Engineer: The target is a DUF938 domain-containing protein from a Gammaproteobacteria bacterium, possibly just one domain of it.

Target sequence: MIDLLGNNEDLSRVDAIVCINVAHIVAWTGVERLFSIAANILESRGVLYFYGPYRYPDRTLEPSNVAFDRWLKEHNPVSGIRDYAAVESLAESSGFTLGGDRSMPSNNRSIWWVRETPAQQNDR

Starting nanobody: QVQLQESGGGLVQAGGSLRLSCAASGTIFSDYITGWYRQAPGKEREFVATIDLLGIPDYADSVKGRFTISRDNAKNTVYLQMNSLKPEDTAVYYCAVLEIGPFDPSNFKSYWGQGTQVTVSS

This is the structural model for those sequences.
Amino acid sequence: MIDLLGNNEDLSRVDAIVCINVAHIVAWTGVERLFSIAANILESRGVLYFYGPYRYPDRTLEPSNVAFDRWLKEHNPVSGIRDYAAVESLAESSGFTLGGDRSMPSNNRSIWWVRETPAQQNDR
Amino acid sequence: QVQLQESGGGLVQAGGSLRLSCAASGTIFSDYITGWYRQAPGKEREFVATIDLLGIPDYADSVKGRFTISRDNAKNTVYLQMNSLKPEDTAVYYCAVLEIGPFDPSNFKSYWGQGTQVTVSS
Repeated sequence: MIDLLGNNEDLSRVDAIVCINVAHIVAWTGVERLFSIAANILESRGVLYFYGPYRYPDRTLEPSNVAFDRWLKEHNPVSGIRDYAAVESLAESSGFTLGGDRSMPSNNRSIWWVRETPAQQNDR
Repeated sequence: QVQLQESGGGLVQAGGSLRLSCAASGTIFSDYITGWYRQAPGKEREFVATIDLLGIPDYADSVKGRFTISRDNAKNTVYLQMNSLKPEDTAVYYCAVLEIGPFDPSNFKSYWGQGTQVTVSS
């Protein structure tokens, strides 16, 4: 278990991080921190994988996800189904590019982000 | 079977402190959002504090700076440290866990303790 409060700064690099039902559960600051930690511990071209529901501007959120979003927010005001565009913007500013976005059962998505190669760090 | 057991409530004078505990069985607090909620007489139950699976807390504005939520994963227990208590903090305090099925979000359910009374006298 990775301690996201910073007590595990000496973690070995890994090839993949898998987050199932995390992005809509934690506060947005938790999503930001997740990308920051992933950028630090993933190998070059390592994968950050997200499983869960997302809101897209070109389609209506499914009734099951509307109910789920309401339940999340009623119990934890900082939670909620995230706008894909906001997550994409955060990923790009964190040094990740989209690897893929696939439809899954029960109106979920598999979305994975690829760690960009930090060319500047090794040019010397 | 999920069971949540609160303790630590009581009567305290304004400005005082209390520490609530909630021990769980049949669930694992570190897998989910867990937190504290309260209900004063004649009012709706309201959010007080949560701690998420990443260990990141969130607080209602009315308690920020006075209350601290924490979790002990080894004991499967969440705590609420309540400092600088005010008469308006008087309520029944409930702990809850928000369980979500890992691959089926239609499997979401909250589980609640029986509550513990906190009474703050002026």

With each chain numbered sequentially, how does the nanobody sit?

Analyst: Its CDR1 and CDR2 lie against target loops, around Val22, Ile25, Val26 and Asn76 to Val78. CDR3 covers the target's helical Phe68, Trp71 and His75, and framework residues Tyr37, Phe47 and Thr50 meet the target's His75 to Pro77. Structures and outcomes alike are computed, not measured, with each mutation judged by how a prediction rates the interface.

Engineer: Take Ser110Asp in CDR3. The serine only grazes the target's Trp71 and His75.

Analyst: It is predicted to be harmful, so the starting design remains the reference, our best so far. No reliable pose emerges. A charge may be awkward beside those rings.

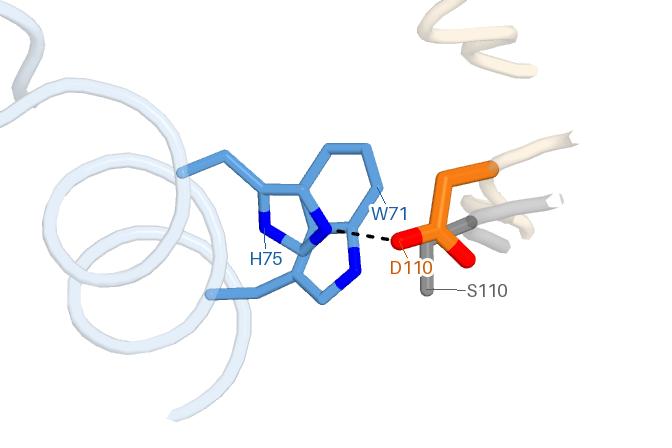
Ser110Asp near target Trp71 and His75, with the old side chain gray, the new one orange and target residues blue. Only one of the repeated predictions is pictured each time, with dashes for its possible hydrogen bonds; some don't hold up in repeat predictions, and the text doesn't count them.

Engineer: What about Asp52Gln+Leu98Trp? Asp52 in CDR2 rests on the target's Val26, and Leu98 in CDR3 on its Trp71 and His75.

Analyst: That is a predicted loss, and the pose is uncertain. Both replacements are larger and might crowd the interface, but their effects can't be separated.

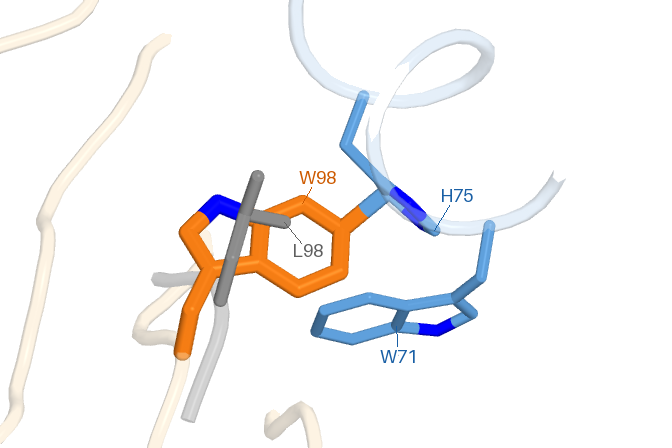
Leu98Trp beside target Trp71 and His75.

Engineer: And Leu98Ile alone, against the same rings?

Analyst: It is expected to hurt badly, with no dependable placement of the nanobody. Isoleucine is just as large and hydrophobic but branches nearer the backbone, so leucine's shape probably matters.

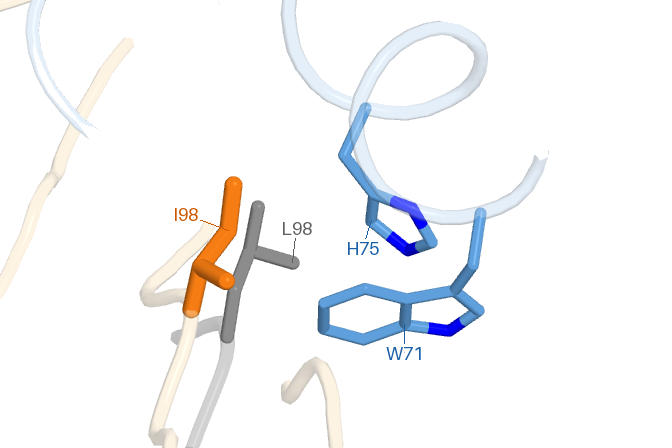
Leu98Ile beside target Trp71 and His75.

Engineer: How does Gly55Pro+Ser110Leu fare? Gly55 in CDR2 brushes the target's Leu5, and Ser110 skims its Trp71 and His75.

Analyst: The pair is computed to be very unfavorable, and the binding mode is unresolved. Proline could strain the CDR2 turn, or leucine could be too bulky at 110.

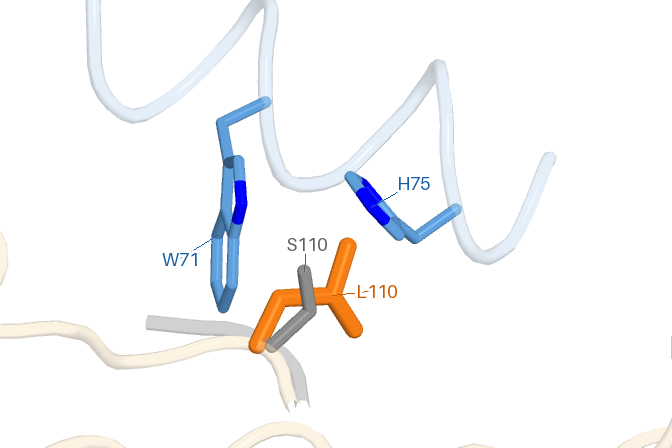
Ser110Leu near target Trp71 and His75, with the variant laid onto the earlier design's pose.

Engineer: Consider Leu54Asp. This CDR2 leucine lies against the target's Leu4, Val26 and Gly30.

Analyst: A large predicted loss, without a trustworthy pose. That patch is nonpolar, and a carboxylate would probably shed water there without gaining a partner.

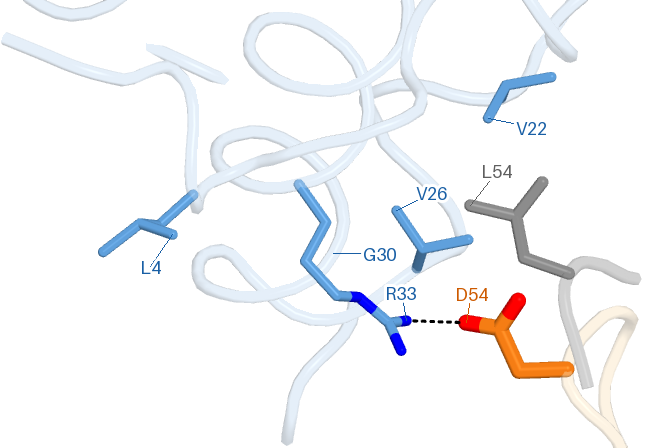
Leu54Asp among target Leu4, Val22, Val26, Gly30 and Arg33.

Engineer: Phe108 in CDR3 meets the target's Phe68 and Trp71. What does Phe108Trp do?

Analyst: It is predicted to be very harmful, and no convincing complex forms. The larger indole may not fit against the helix.

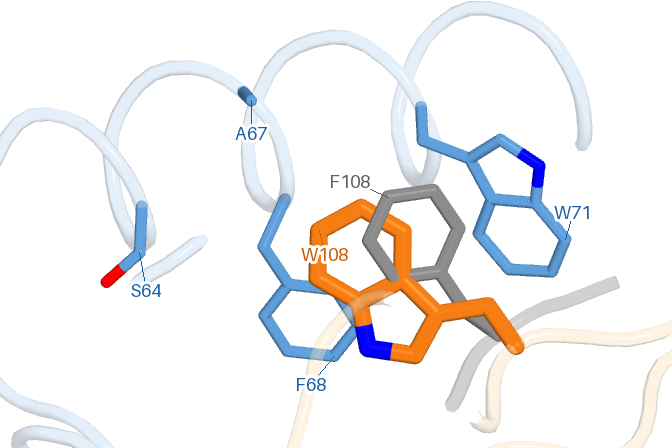
Phe108Trp near target Ser64, Ala67, Phe68 and Trp71.

Engineer: And Leu53Ile in CDR2, where the leucine touches the target's Val22 and Ile25?

Analyst: This is expected to help, and it becomes the reference. Isoleucine keeps those contacts and adds Val26, so its branching seems to suit this hydrophobic loop. The same swap can evidently go either way, depending on its surroundings.

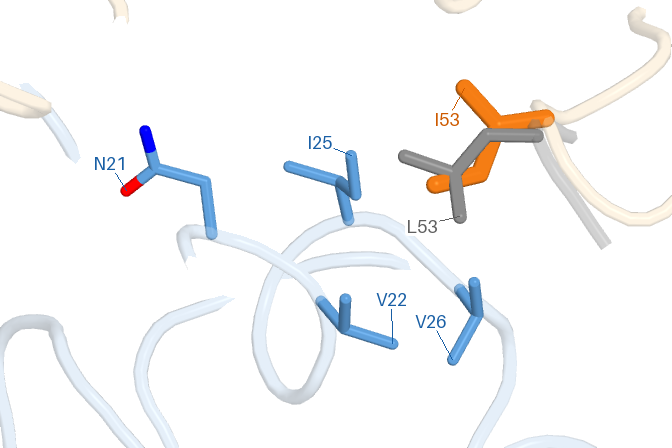
Leu53Ile beside target Asn21, Val22, Ile25 and Val26.

Engineer: On that background, what about Leu54Ile+Pro105Glu? Leu54 now touches the target's Val26 and Gly30, and Pro105 in CDR3 its Asn21, Pro53 and Asn108.

Analyst: Together they are computed to be unfavorable. Glu105 lies on the target's Phe68 and hydrogen-bonds to Asn108, while Ile54 merely grazes Gly30. Lost packing at 54 may be the cost, though the glutamate could contribute.

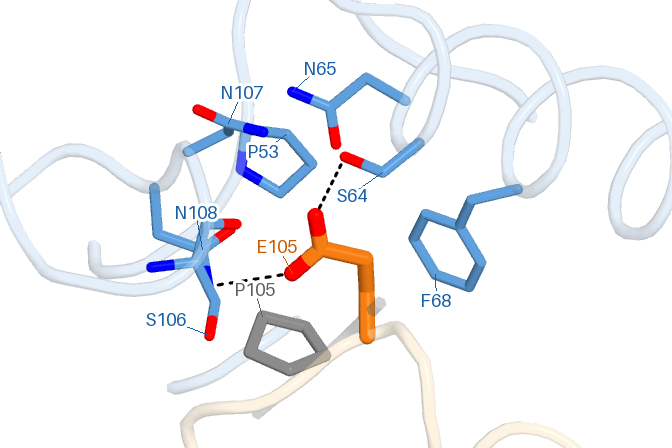
Pro105Glu near target Pro53, Ser64, Asn65, Phe68 and Asn108.

Engineer: Take Leu98Ile+Gly101Met. Leu98 sits on the target's Trp71 and His75, and the backbone of Gly101 in CDR3 hydrogen-bonds to its Asn21.

Analyst: The pair is expected to hurt greatly, and the pose is unreliable. Leu98Ile does similar predicted damage alone, so this says little about methionine.

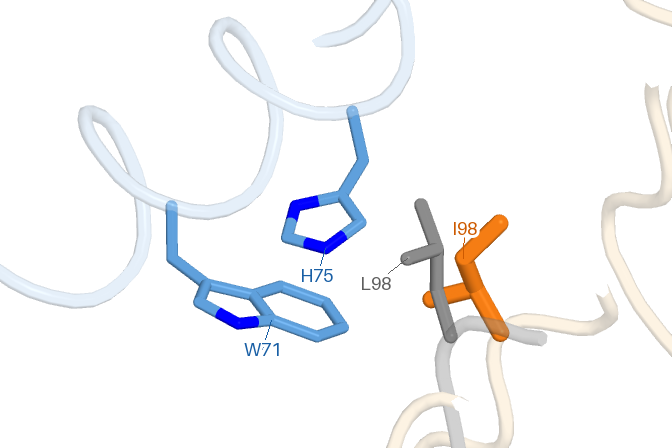
Leu98Ile next to target Trp71 and His75.

Engineer: Asp58 in CDR2 leans on the target's Val78. What happens with Asp58Arg?

Analyst: That brings a large predicted loss. Yet arginine keeps Val78, reaches Pro77 and hydrogen-bonds to Asn76, so the contacts don't explain it. Its length or positive charge may be unwelcome.

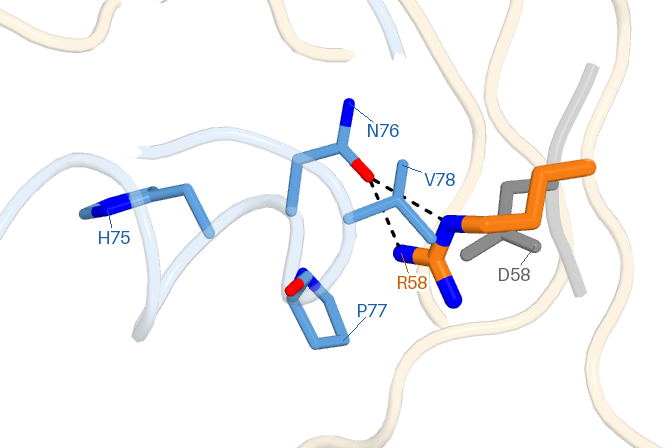
Asp58Arg beside target His75, Asn76, Pro77 and Val78.

Engineer: How about Leu54Thr+Leu98His? Leu54 covers the target's Val26 and Gly30, and Leu98 its Trp71 and His75.

Analyst: The variant is predicted to be harmful. Thr54 keeps only Val26, His98 holds the same rings, and the binder's Ser110 gains a hydrogen bond to Trp71. That bond may not repay making both leucines polar, though neither mutation is isolated.

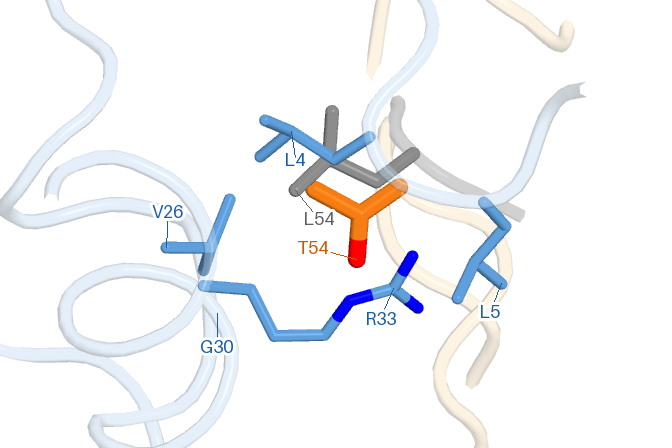
Leu54Thr near target Leu4, Leu5, Val26, Gly30 and Arg33.

Engineer: And Asp52Ser+Asp58Leu, where the aspartates touch the target's Val26 and Val78, respectively?

Analyst: This is computed to be strongly unfavorable, with no settled pose. Asp52 might help shape CDR2, or position 58 might prefer a polar group despite its valine neighbor.

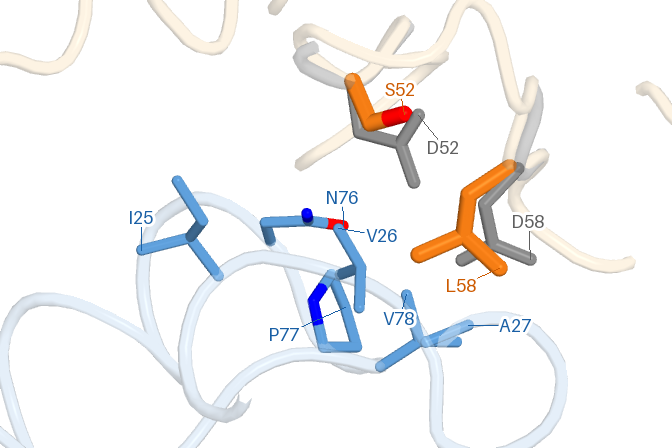
Asp52Ser+Asp58Leu near target Ile25, Val26, Asn76 and Val78, with the variant laid onto the earlier design's pose.

Engineer: What about Asp58Asn+Phe108Tyr? Asp58 rests on the target's Val78, and Phe108 on its Phe68 and Trp71.

Analyst: It is a predicted gain, and the reference now carries both alongside Ile53. Their partners are unchanged, so contacts offer no explanation. Asparagine drops a charge at similar size and tyrosine adds a hydroxyl to the same ring, and either could be responsible.

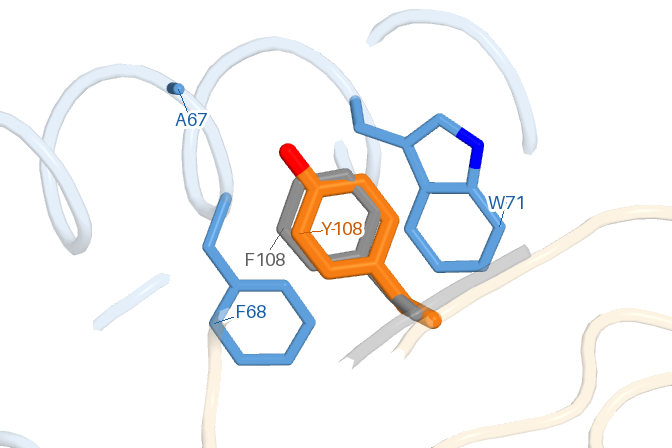
Phe108Tyr beside target Ala67, Phe68 and Trp71.

Engineer: What does Asp52Tyr do to the spot against the target's Val26?

Analyst: It is expected to hurt a great deal. Tyrosine packs against Ile25 and Val26 and hydrogen-bonds to the backbone of Asn21, and the binder's Ile100 gains Ile25. But the binder's Ile53 loses Val22 and Ile25, and its Ile33 loses Asn76. The ring seems to displace its neighbors.

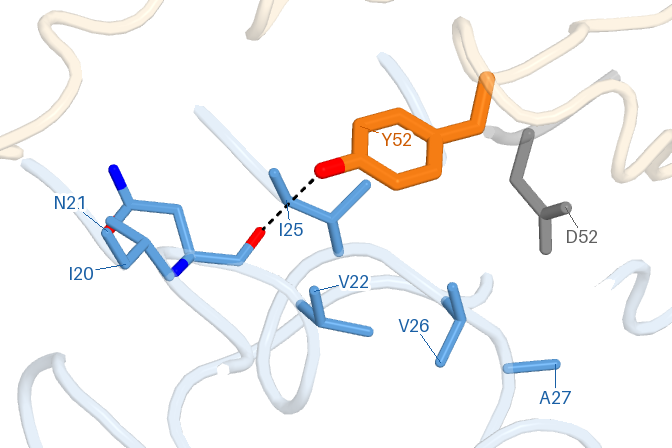
Asp52Tyr among target Asn21, Val22, Ile25 and Val26.

Engineer: Consider Leu54Tyr+Tyr108Ala. Leu54 contacts the target's Val26 and Gly30, and Tyr108 its Phe68 and Trp71.

Analyst: The predicted loss is large. Tyr54 trades Gly30 for Leu4, and Ala108 keeps only Trp71. The binder's Ile100 picks up Ile25, but its Ile53 loses that residue and its Trp112 leaves His75. Bulk at 54, a hollow at 108, or both may shift the fit.

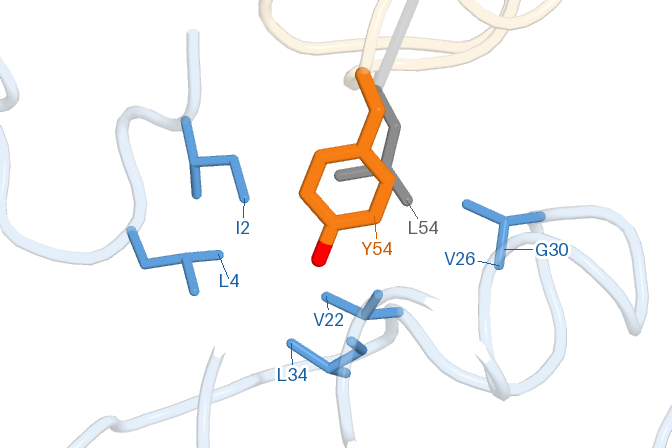
Leu54Tyr among target Leu4, Val22, Val26, Gly30 and Leu34.

Engineer: And Ile33Thr+Pro105Arg? Ile33 in CDR1 touches the target's Ile25 and Asn76, and Pro105 in this reference its Phe68 and Asn108.

Analyst: The pair is predicted to be helpful and is kept. Thr33 has only glancing contact with those partners. Arg105 stretches along the target's Pro53, Ser64, Phe68 and Ser106 and hydrogen-bonds to Asn65 and Asn108. Its reach into this polar area is a plausible cause, but the threonine's share is unknown.

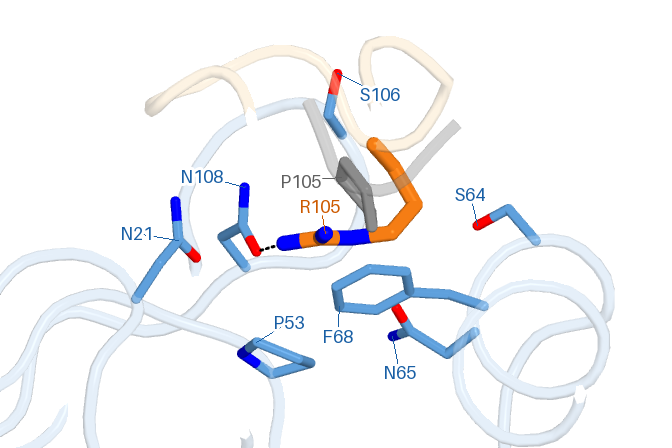
Pro105Arg near target Pro53, Ser64, Asn65, Phe68, Ser106 and Asn108.

Engineer: Which design comes out best overall?

Analyst: The one carrying Ile33Thr+Leu53Ile+Asp58Asn+Pro105Arg+Phe108Tyr. It is computed to be far more favorable than the start, with a confidently modelled interface.

Its sequence: QVQLQESGGGLVQAGGSLRLSCAASGTIFSDYTTGWYRQAPGKEREFVATIDILGIPNYADSVKGRFTISRDNAKNTVYLQMNSLKPEDTAVYYCAVLEIGPFDRSNYKSYWGQGTQVTVSS

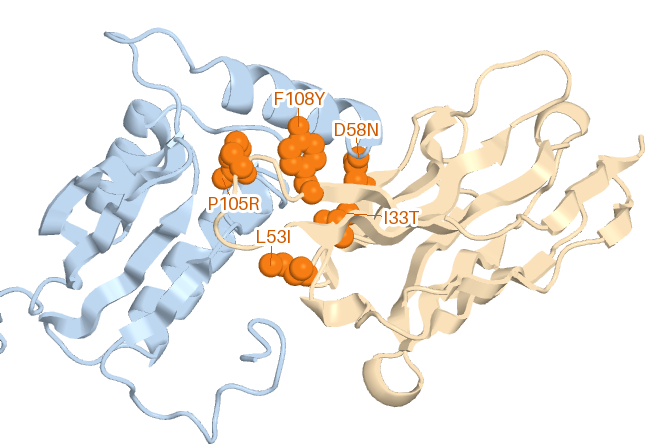
The final complex, with the target pale blue, the binder pale orange and side chains that differ from the start as orange spheres.

Engineer: So what does this target want from a binder?

Analyst: The predictions favor closely fitted nonpolar side chains: Ile53 and Leu54 on the target surface around Val22, Ile25, Val26 and Gly30, and Leu98, Ile100 and a tyrosine-sized ring at 108 against its Phe68, Trp71 and His75. They favor keeping Asp52 and a compact polar residue at 58. Arg105 reaching the target's Asn65 and Asn108 also features, though Arg105, Asn58 and Tyr108 each gain only in a pair. The unvaried framework residues Tyr37, Phe47 and Thr50 hold the target's His75 to Pro77.

They disfavor aspartate at 54 or 110, isoleucine at 98, tyrosine at 52, arginine at 58 and tryptophan at 108. Extra contacts alone are no promise of a predicted gain, especially when a new side chain costs its neighbors their packing.